# Reading a nanobody interface on PqqD

The surface this nanobody covers on coenzyme PQQ synthesis protein D (PqqD) from Bacillales is largely helical, bordered by short strands and loops. It mixes nonpolar side chains with polar and charged ones.

Target sequence: MIRRKKNLLEMVPVLKDNLKIDHENQRLIVPRTNLIERFSVRFLKQPSERKIQLDDLGFFVIRHIDGKSTVLELANVVETKLGDKASPVLERLVTFLSILESYDWLKWKEK

Starting nanobody: EVQLVESGGGLVKPGGSLRLSCAASGFSVSFNIMAWFRQAPGKEREFVSAITARGITLYADSVKGRFTISRDNAKNSLYLQMNSLRAEDTAVYYCAAPAGDINNGEFAYWGQGTLVTVSS

Backbone model:
């Protein structure tokens, strides 16, 4: 039985599988794959990949999205490792994950 | 221009209920996380609840089980159903929306707030 849970803390974030992480430069690499984007690569000379610069918090979170940890578990890791520098942890984490979701770079599953 | 306007606040006895509304303009509630915050007199603003673009919800521990966040995409509006109200729920309630910058996790847009008073 598959049932959508309404509590975000219990959900597991999963990055879309065509994304790459550039560890050296702290970047998320997003390929241009839809019809409009492929047109822009072919005819408007856009790069085939978007390079999204992340700050330290965003990169830390991205590295810890393993497809297995819940949002609550991620929040605990962020709080433990980054402490006050990431405060308020839950708000910032939820906002970051929601932005990824709004760009269709992230999906959710139940644990 | 983004505008958020809260309504539905008022005076209610402990154990009572209120439903807050937040009408948004210049901003789509369907494509972004939306949140409720509150601020009691003399205290810092605190998180109450949020709902993601996909409808996944989050609640502060103090309100879990008593408050329900929802939205109506057709009316571009956010709601907070508040049940089993307690004196400590007395505060000005704000709806909030993010700036949308991946490196800025701040809620940038705020309504003027609606006062909820829970008193005998």

All structures and binding effects here are computed, not measured, and may be mistaken. Residues are numbered sequentially along each chain, without an antibody numbering scheme. Mutations are always in the binder, and each design is built from and compared with the best design so far.

## Design 1

Is p.Gly100Leu predicted to improve, impair or maintain binding?

It likely impairs it. The mutation adds bulk at a flexible CDR3 position, but neither this design nor the start settles into a reliable pose, so contacts cannot explain the result.

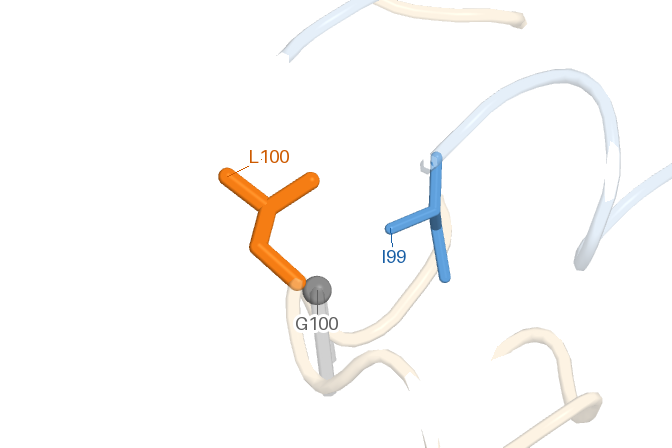
Here p.Gly100Leu appears near target Ile99, with the old side chain gray, the new one orange and target residues blue. These views use one predicted model apiece and draw its polar contacts as dashes; the description keeps to bonds found in a majority of the models.

## Design 2

Is the design with p.Ile33Tyr and p.Ile102Leu expected to be a poorer binder than the start?

Yes, it is predicted to be poorer. CDR1 gains an aromatic ring and a CDR3 side chain changes its branching. Their effects cannot be separated, and there is no dependable pose to consult.

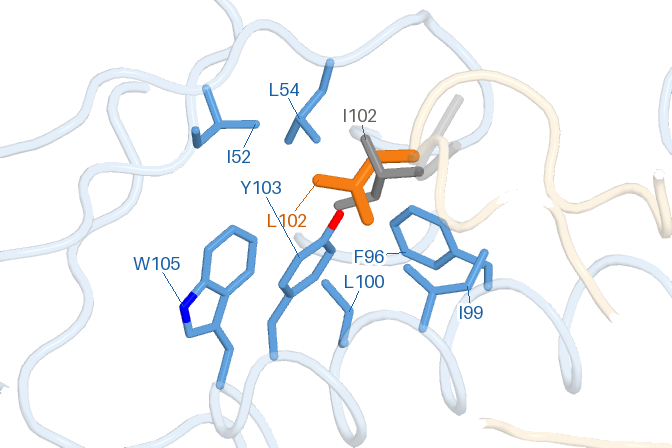
The p.Ile102Leu site is shown with target residues including Leu54, Phe96, Ile99 and Leu100.

## Design 3

Would p.Thr57Gly with p.Asn103Leu make predicted binding weaker or stronger?

Weaker, most likely. CDR2 loses a side chain and CDR3 loses a polar amide. The binder's placement remains uncertain, as does the cause, and the start is kept.

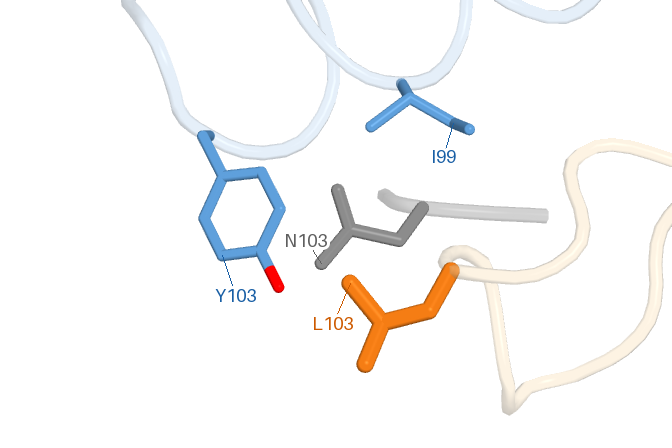
The old binder is laid onto the new pose to show p.Asn103Leu near target Ile99 and Tyr103.

## Design 4

Would p.Asn32Arg with p.Gly100Leu make the binder better?

Probably, yes, according to the prediction. A defined pose emerges, in which Arg32 in CDR1 grazes target Ser102 and the backbone of binder Leu100 hydrogen-bonds to target Tyr103. Since p.Gly100Leu alone fares worse, the arginine appears to make the difference in this pairing, though its slim contact does not explain how. Both mutations carry forward.

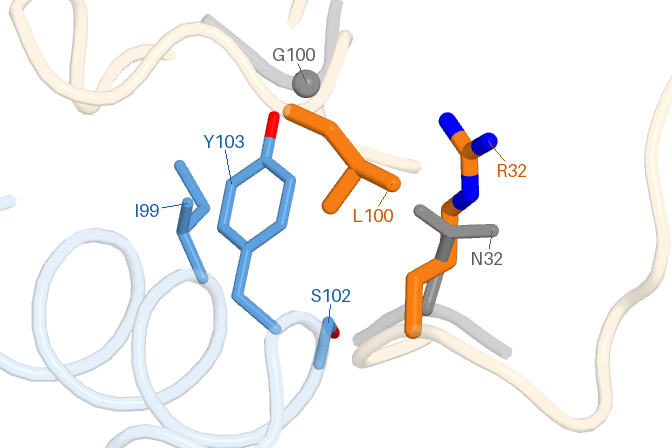
Both p.Gly100Leu and p.Asn32Arg are drawn with target Ile99, Ser102 and Tyr103.

## Design 5

Is p.Phe31Leu with p.Leu100Val predicted to improve, impair or maintain binding?

It likely impairs it greatly. Binder Phe31 in CDR1 and Leu100 in CDR3 make backbone hydrogen bonds to target Ser102 and Tyr103, respectively, whereas the mutant has no reliable pose. Valine branches close to the backbone and might distort CDR3, but either mutation could be responsible.

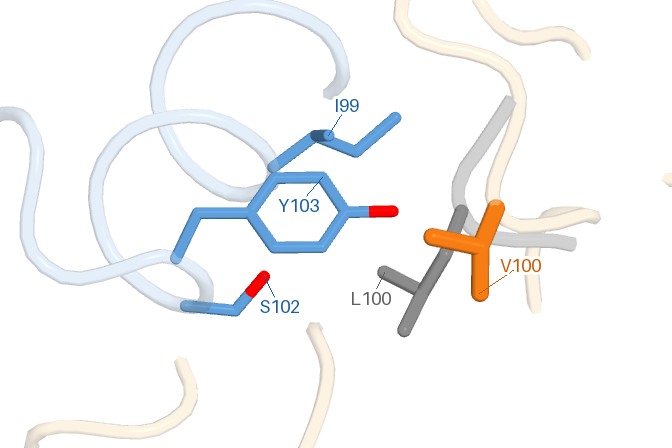
Target Ile99, Ser102 and Tyr103 are shown around p.Leu100Val.

## Design 6

Is the design with p.Phe31Ser and p.Thr57Phe expected to bind more poorly than the best design so far?

No, it is predicted to bind far better. Binder Ser31 keeps the backbone hydrogen bond to target Ser102, so that bond needs no ring. In CDR2, Phe57 retains threonine's backbone pairing with target Leu8, adds another with target Lys6 and rests against target Lys5, whose long aliphatic stem can suit an aromatic ring. Binder Leu100 also gains packing on target Ser102.

The extended pairing plausibly helps, although neither mutation is tested alone. Both carry forward.

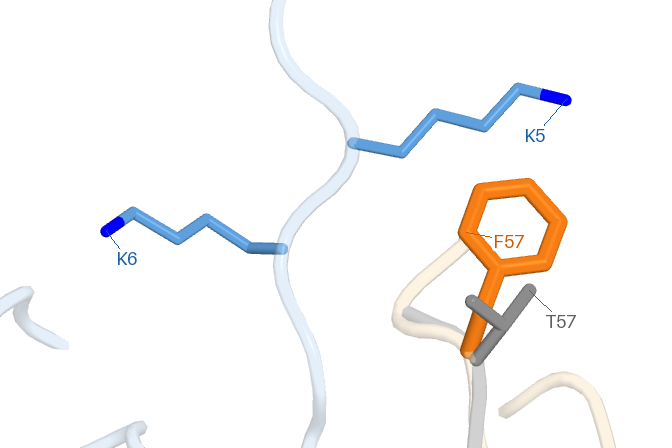
The p.Thr57Phe site is shown beside target Lys5 and Lys6.

## Design 7

Would p.Ile33Asn make modelled binding weaker or stronger?

Much weaker, most likely. Ile33 in CDR1 sits against Ser98 on a target helix, and with asparagine the pose becomes uncertain. A polar amide is probably a poor substitute for that nonpolar packing.

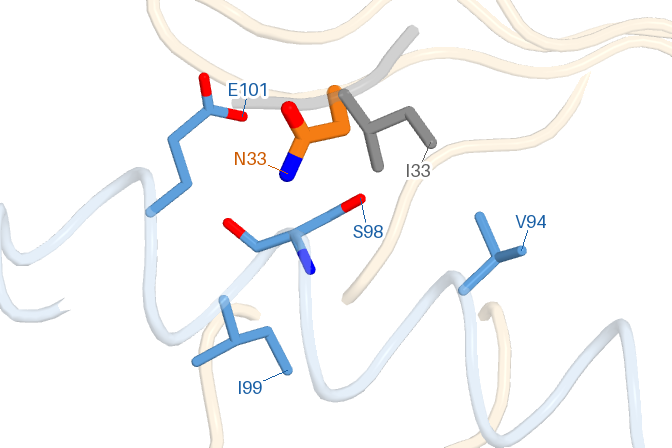
Target Val94, Ser98, Ile99 and Glu101 are drawn around p.Ile33Asn.

## Design 8

Would p.Leu58Phe with p.Leu100Pro make the binder better?

Probably not; the prediction is far worse. Leu58 in CDR2 nestles against target Leu8, Leu9 and Val94, while binder Leu100 contacts target Ser102 and Tyr103. No convincing pose survives the mutations. Phenylalanine may crowd the nonpolar patch, proline may bend CDR3 unfavorably, or both.

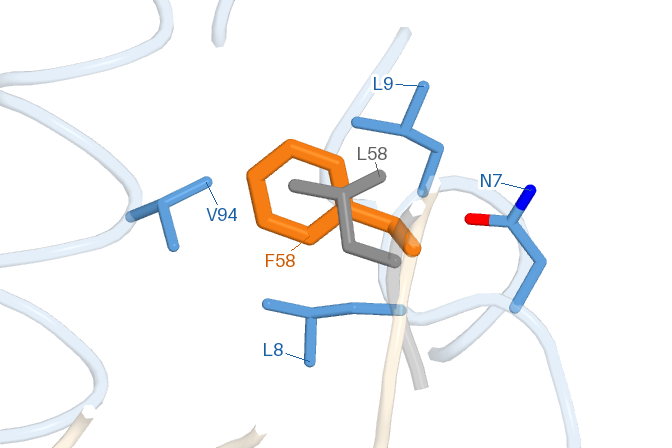
The p.Leu58Phe site appears with target Asn7, Leu8, Leu9 and Val94.

## Design 9

Is p.Gly105Pro predicted to improve, impair or maintain binding?

It likely improves it. Gly105 in CDR3 offers a backbone hydrogen bond to target Thr95, which proline trades for packing against target Arg92, Thr95 and Phe96. The compact ring covers more of the helix and may also steady the loop. This mutation carries forward.

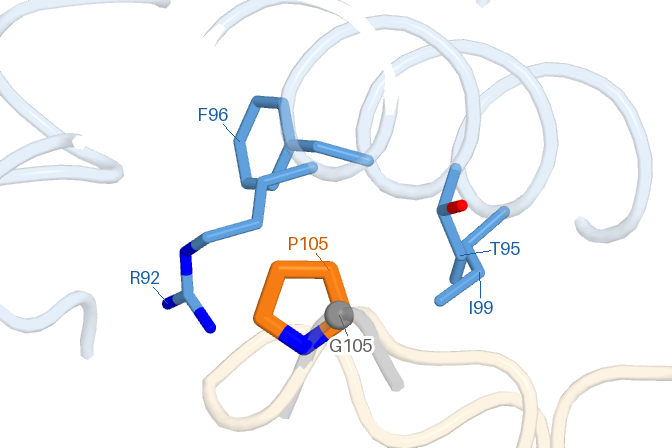
Target Arg92, Thr95, Phe96 and Ile99 are shown with p.Gly105Pro.

## Design 10

Is the p.Ile102Val design expected to be a poorer binder?

No, it is predicted to be about equivalent. Ile102 in CDR3 lies against target Leu54, Phe96, Ile99 and Leu100, and the shorter valine reaches only Leu54 and Ile99 of these. This hydrophobic patch seems to tolerate the trim, but without a gain, isoleucine stays.

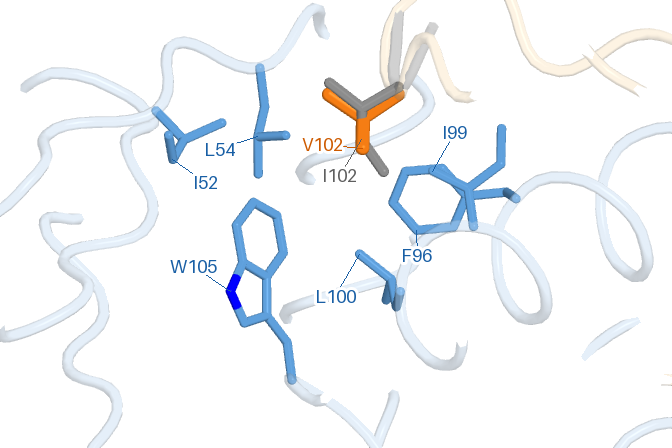
The p.Ile102Val site is drawn with target residues including Leu54, Phe96, Ile99 and Leu100.

## Design 11

Would p.Asp101Asn make computed binding weaker or stronger?

Probably neither; it is roughly equal. Either residue at this CDR3 position only brushes target Ile99, which may be why removing the charge matters little. Binder Pro105 loses its packing on target Arg92 at no evident cost. Aspartate stays.

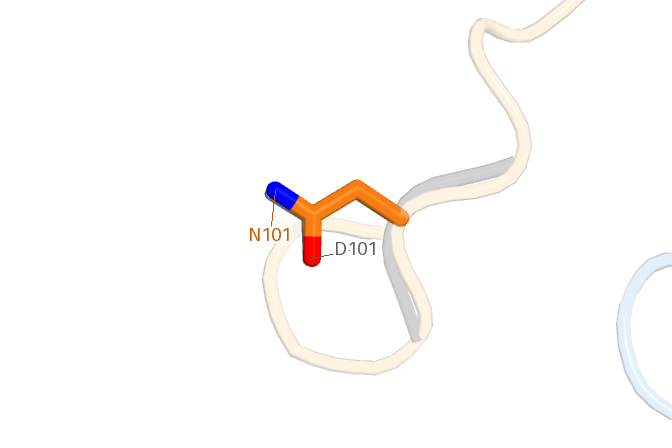
The p.Asp101Asn site has no target residue close enough to draw.

## Design 12

Would p.Arg32Ile with p.Tyr59Thr make the binder better?

Probably not; it looks worse in the model. Before and after, binder position 32 skims target Ser102 and position 59 in CDR2 makes no lasting contact. Elsewhere, binder Phe57 regains packing on target Lys5, but binder Leu100 and Pro105 lose theirs on target Ser102 and Arg92, respectively. The harm may be indirect and cannot be assigned to one mutation.

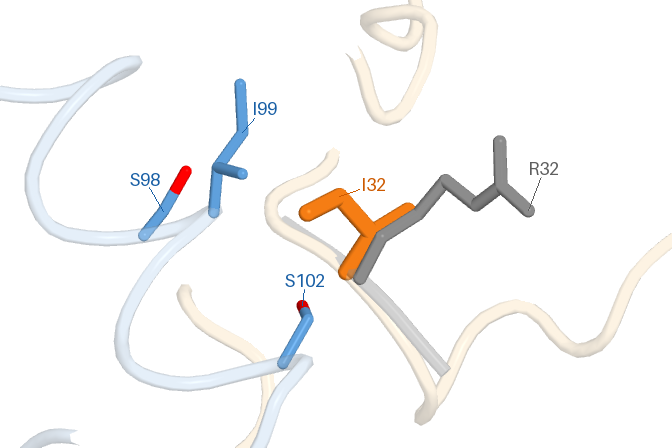
Target Ser98, Ile99 and Ser102 appear near p.Arg32Ile.

## Design 13

Is p.Ile33Leu with p.Tyr59Asp predicted to improve, impair or maintain binding?

It likely maintains it. Binder Leu33 meets target Ser98 as isoleucine does, suggesting that a similar aliphatic side chain suffices. Binder Asp59 lightly touches target Lys5, and binder Phe57 packs against that lysine, without net benefit. Neither mutation is kept.

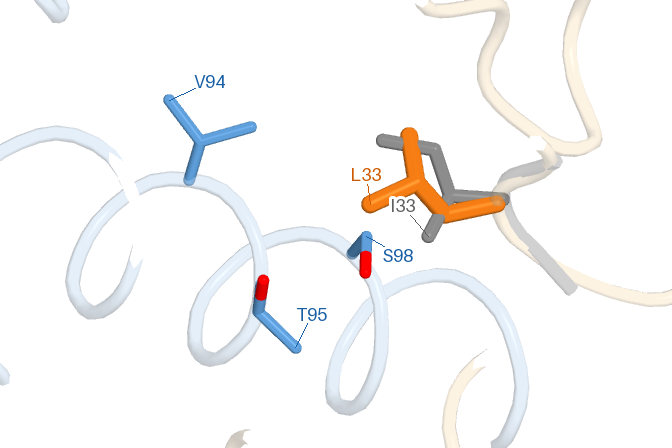
The p.Ile33Leu site is shown with target Val94, Thr95 and Ser98.

## Design 14

Is the p.Ile33Asp design expected to be a poorer binder?

Yes, it is predicted to be far poorer. Isoleucine's packing on target Ser98 gives way to an unreliable pose. Burying a charge is costly, and since asparagine also fares badly while leucine is tolerated, this position appears to need nonpolar character.

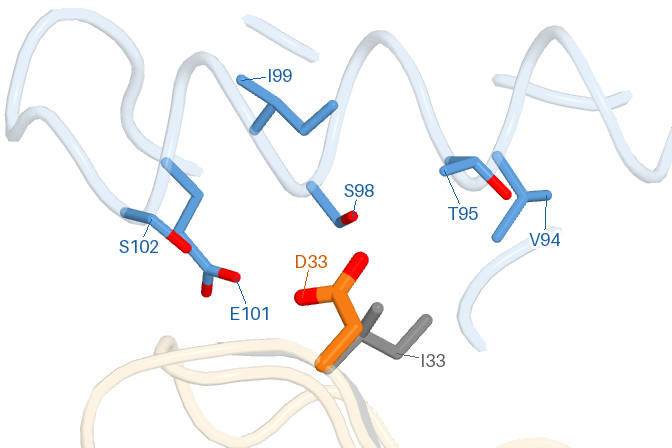
Laid onto the earlier design's pose, p.Ile33Asp appears with target residues including Val94, Ser98 and Glu101.

## Design 15

Would p.Asp101Phe with p.Phe107Ile make predicted binding weaker or stronger?

Far weaker, most likely. In CDR3, Asp101 only just reaches target Ile99, and Phe107 only just reaches target Glu91 and Thr95. Such faint contacts do not explain why the mutant lacks a clear pose; one or both residues may help shape the loop.

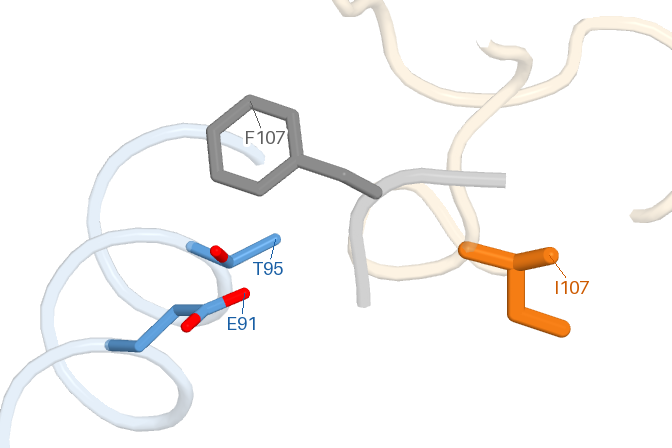
Laid onto the earlier design's pose, p.Phe107Ile is shown near target Glu91 and Thr95.

## Design 16

Would p.Pro105Ile make the binder better?

Probably not; it is predicted to be worse. Isoleucine still packs against target Arg92, Thr95 and Phe96, but binder Phe37, Leu100 and Asn103 lose their packing on target Glu91, Ile99 and Leu54, respectively. Proline's advantage over both glycine and isoleucine may lie in combining contact with a constrained backbone.

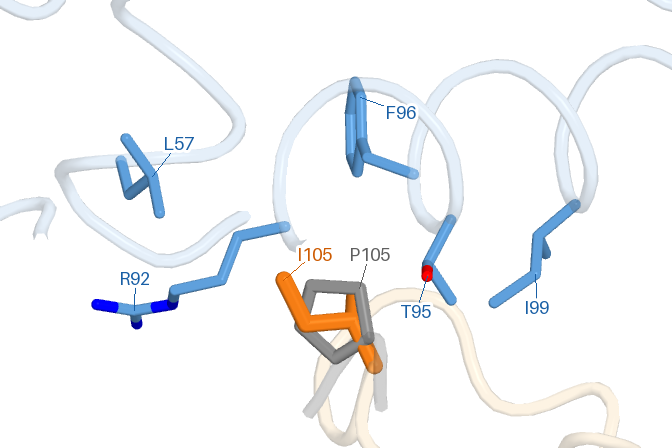
Target residues including Arg92, Thr95 and Phe96 are drawn around p.Pro105Ile.

## What this target wants

The best overall is design 9, predicted to bind far better than the start. It carries p.Phe31Ser, p.Asn32Arg, p.Thr57Phe, p.Gly100Leu and p.Gly105Pro.

Its sequence: EVQLVESGGGLVKPGGSLRLSCAASGFSVSSRIMAWFRQAPGKEREFVSAITARGIFLYADSVKGRFTISRDNAKNSLYLQMNSLRAEDTAVYYCAAPALDINNPEFAYWGQGTLVTVSS

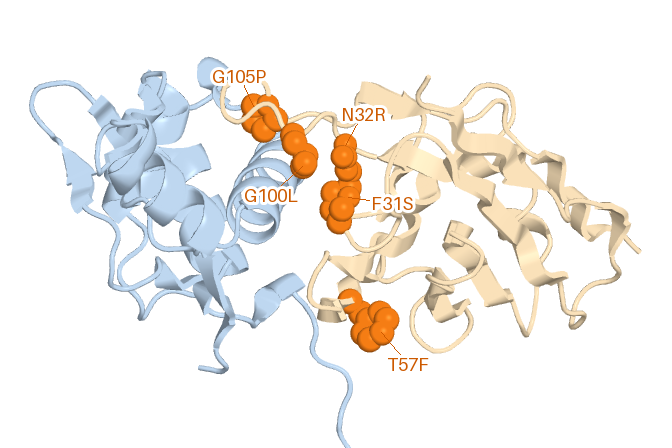
The whole complex shows the target in pale blue and the binder in pale orange, with side chains that differ from the start as orange spheres.

In CDR3, the predictions favor nonpolar residues along the target helix: Pro98 and Pro105 at target Thr95, leucine at position 100 by target Ile99 and Ser102, and isoleucine or valine at 102 against target Leu54 and Ile99. Binder Asn103 adds hydrogen bonds to the backbone of target Gln53 and Asp55.

In CDR2, they favor Phe57 pairing with the target backbone, flanked by aliphatic Ile56 and Leu58 on target Leu8. Binder Thr52, Ala53 and Arg54 hydrogen-bond to target Glu101, and Arg54 forms a salt bridge with target Asp104, though these three are never varied. In CDR1, they favor isoleucine or leucine at 33, alongside Ser31 and Arg32.

The predictions argue against asparagine or aspartate at binder position 33 and against giving up Pro105. Paired mutations also suggest caution with extra bulk at 58, with valine or proline at 100, and with assuming that lightly contacting residues are free to change.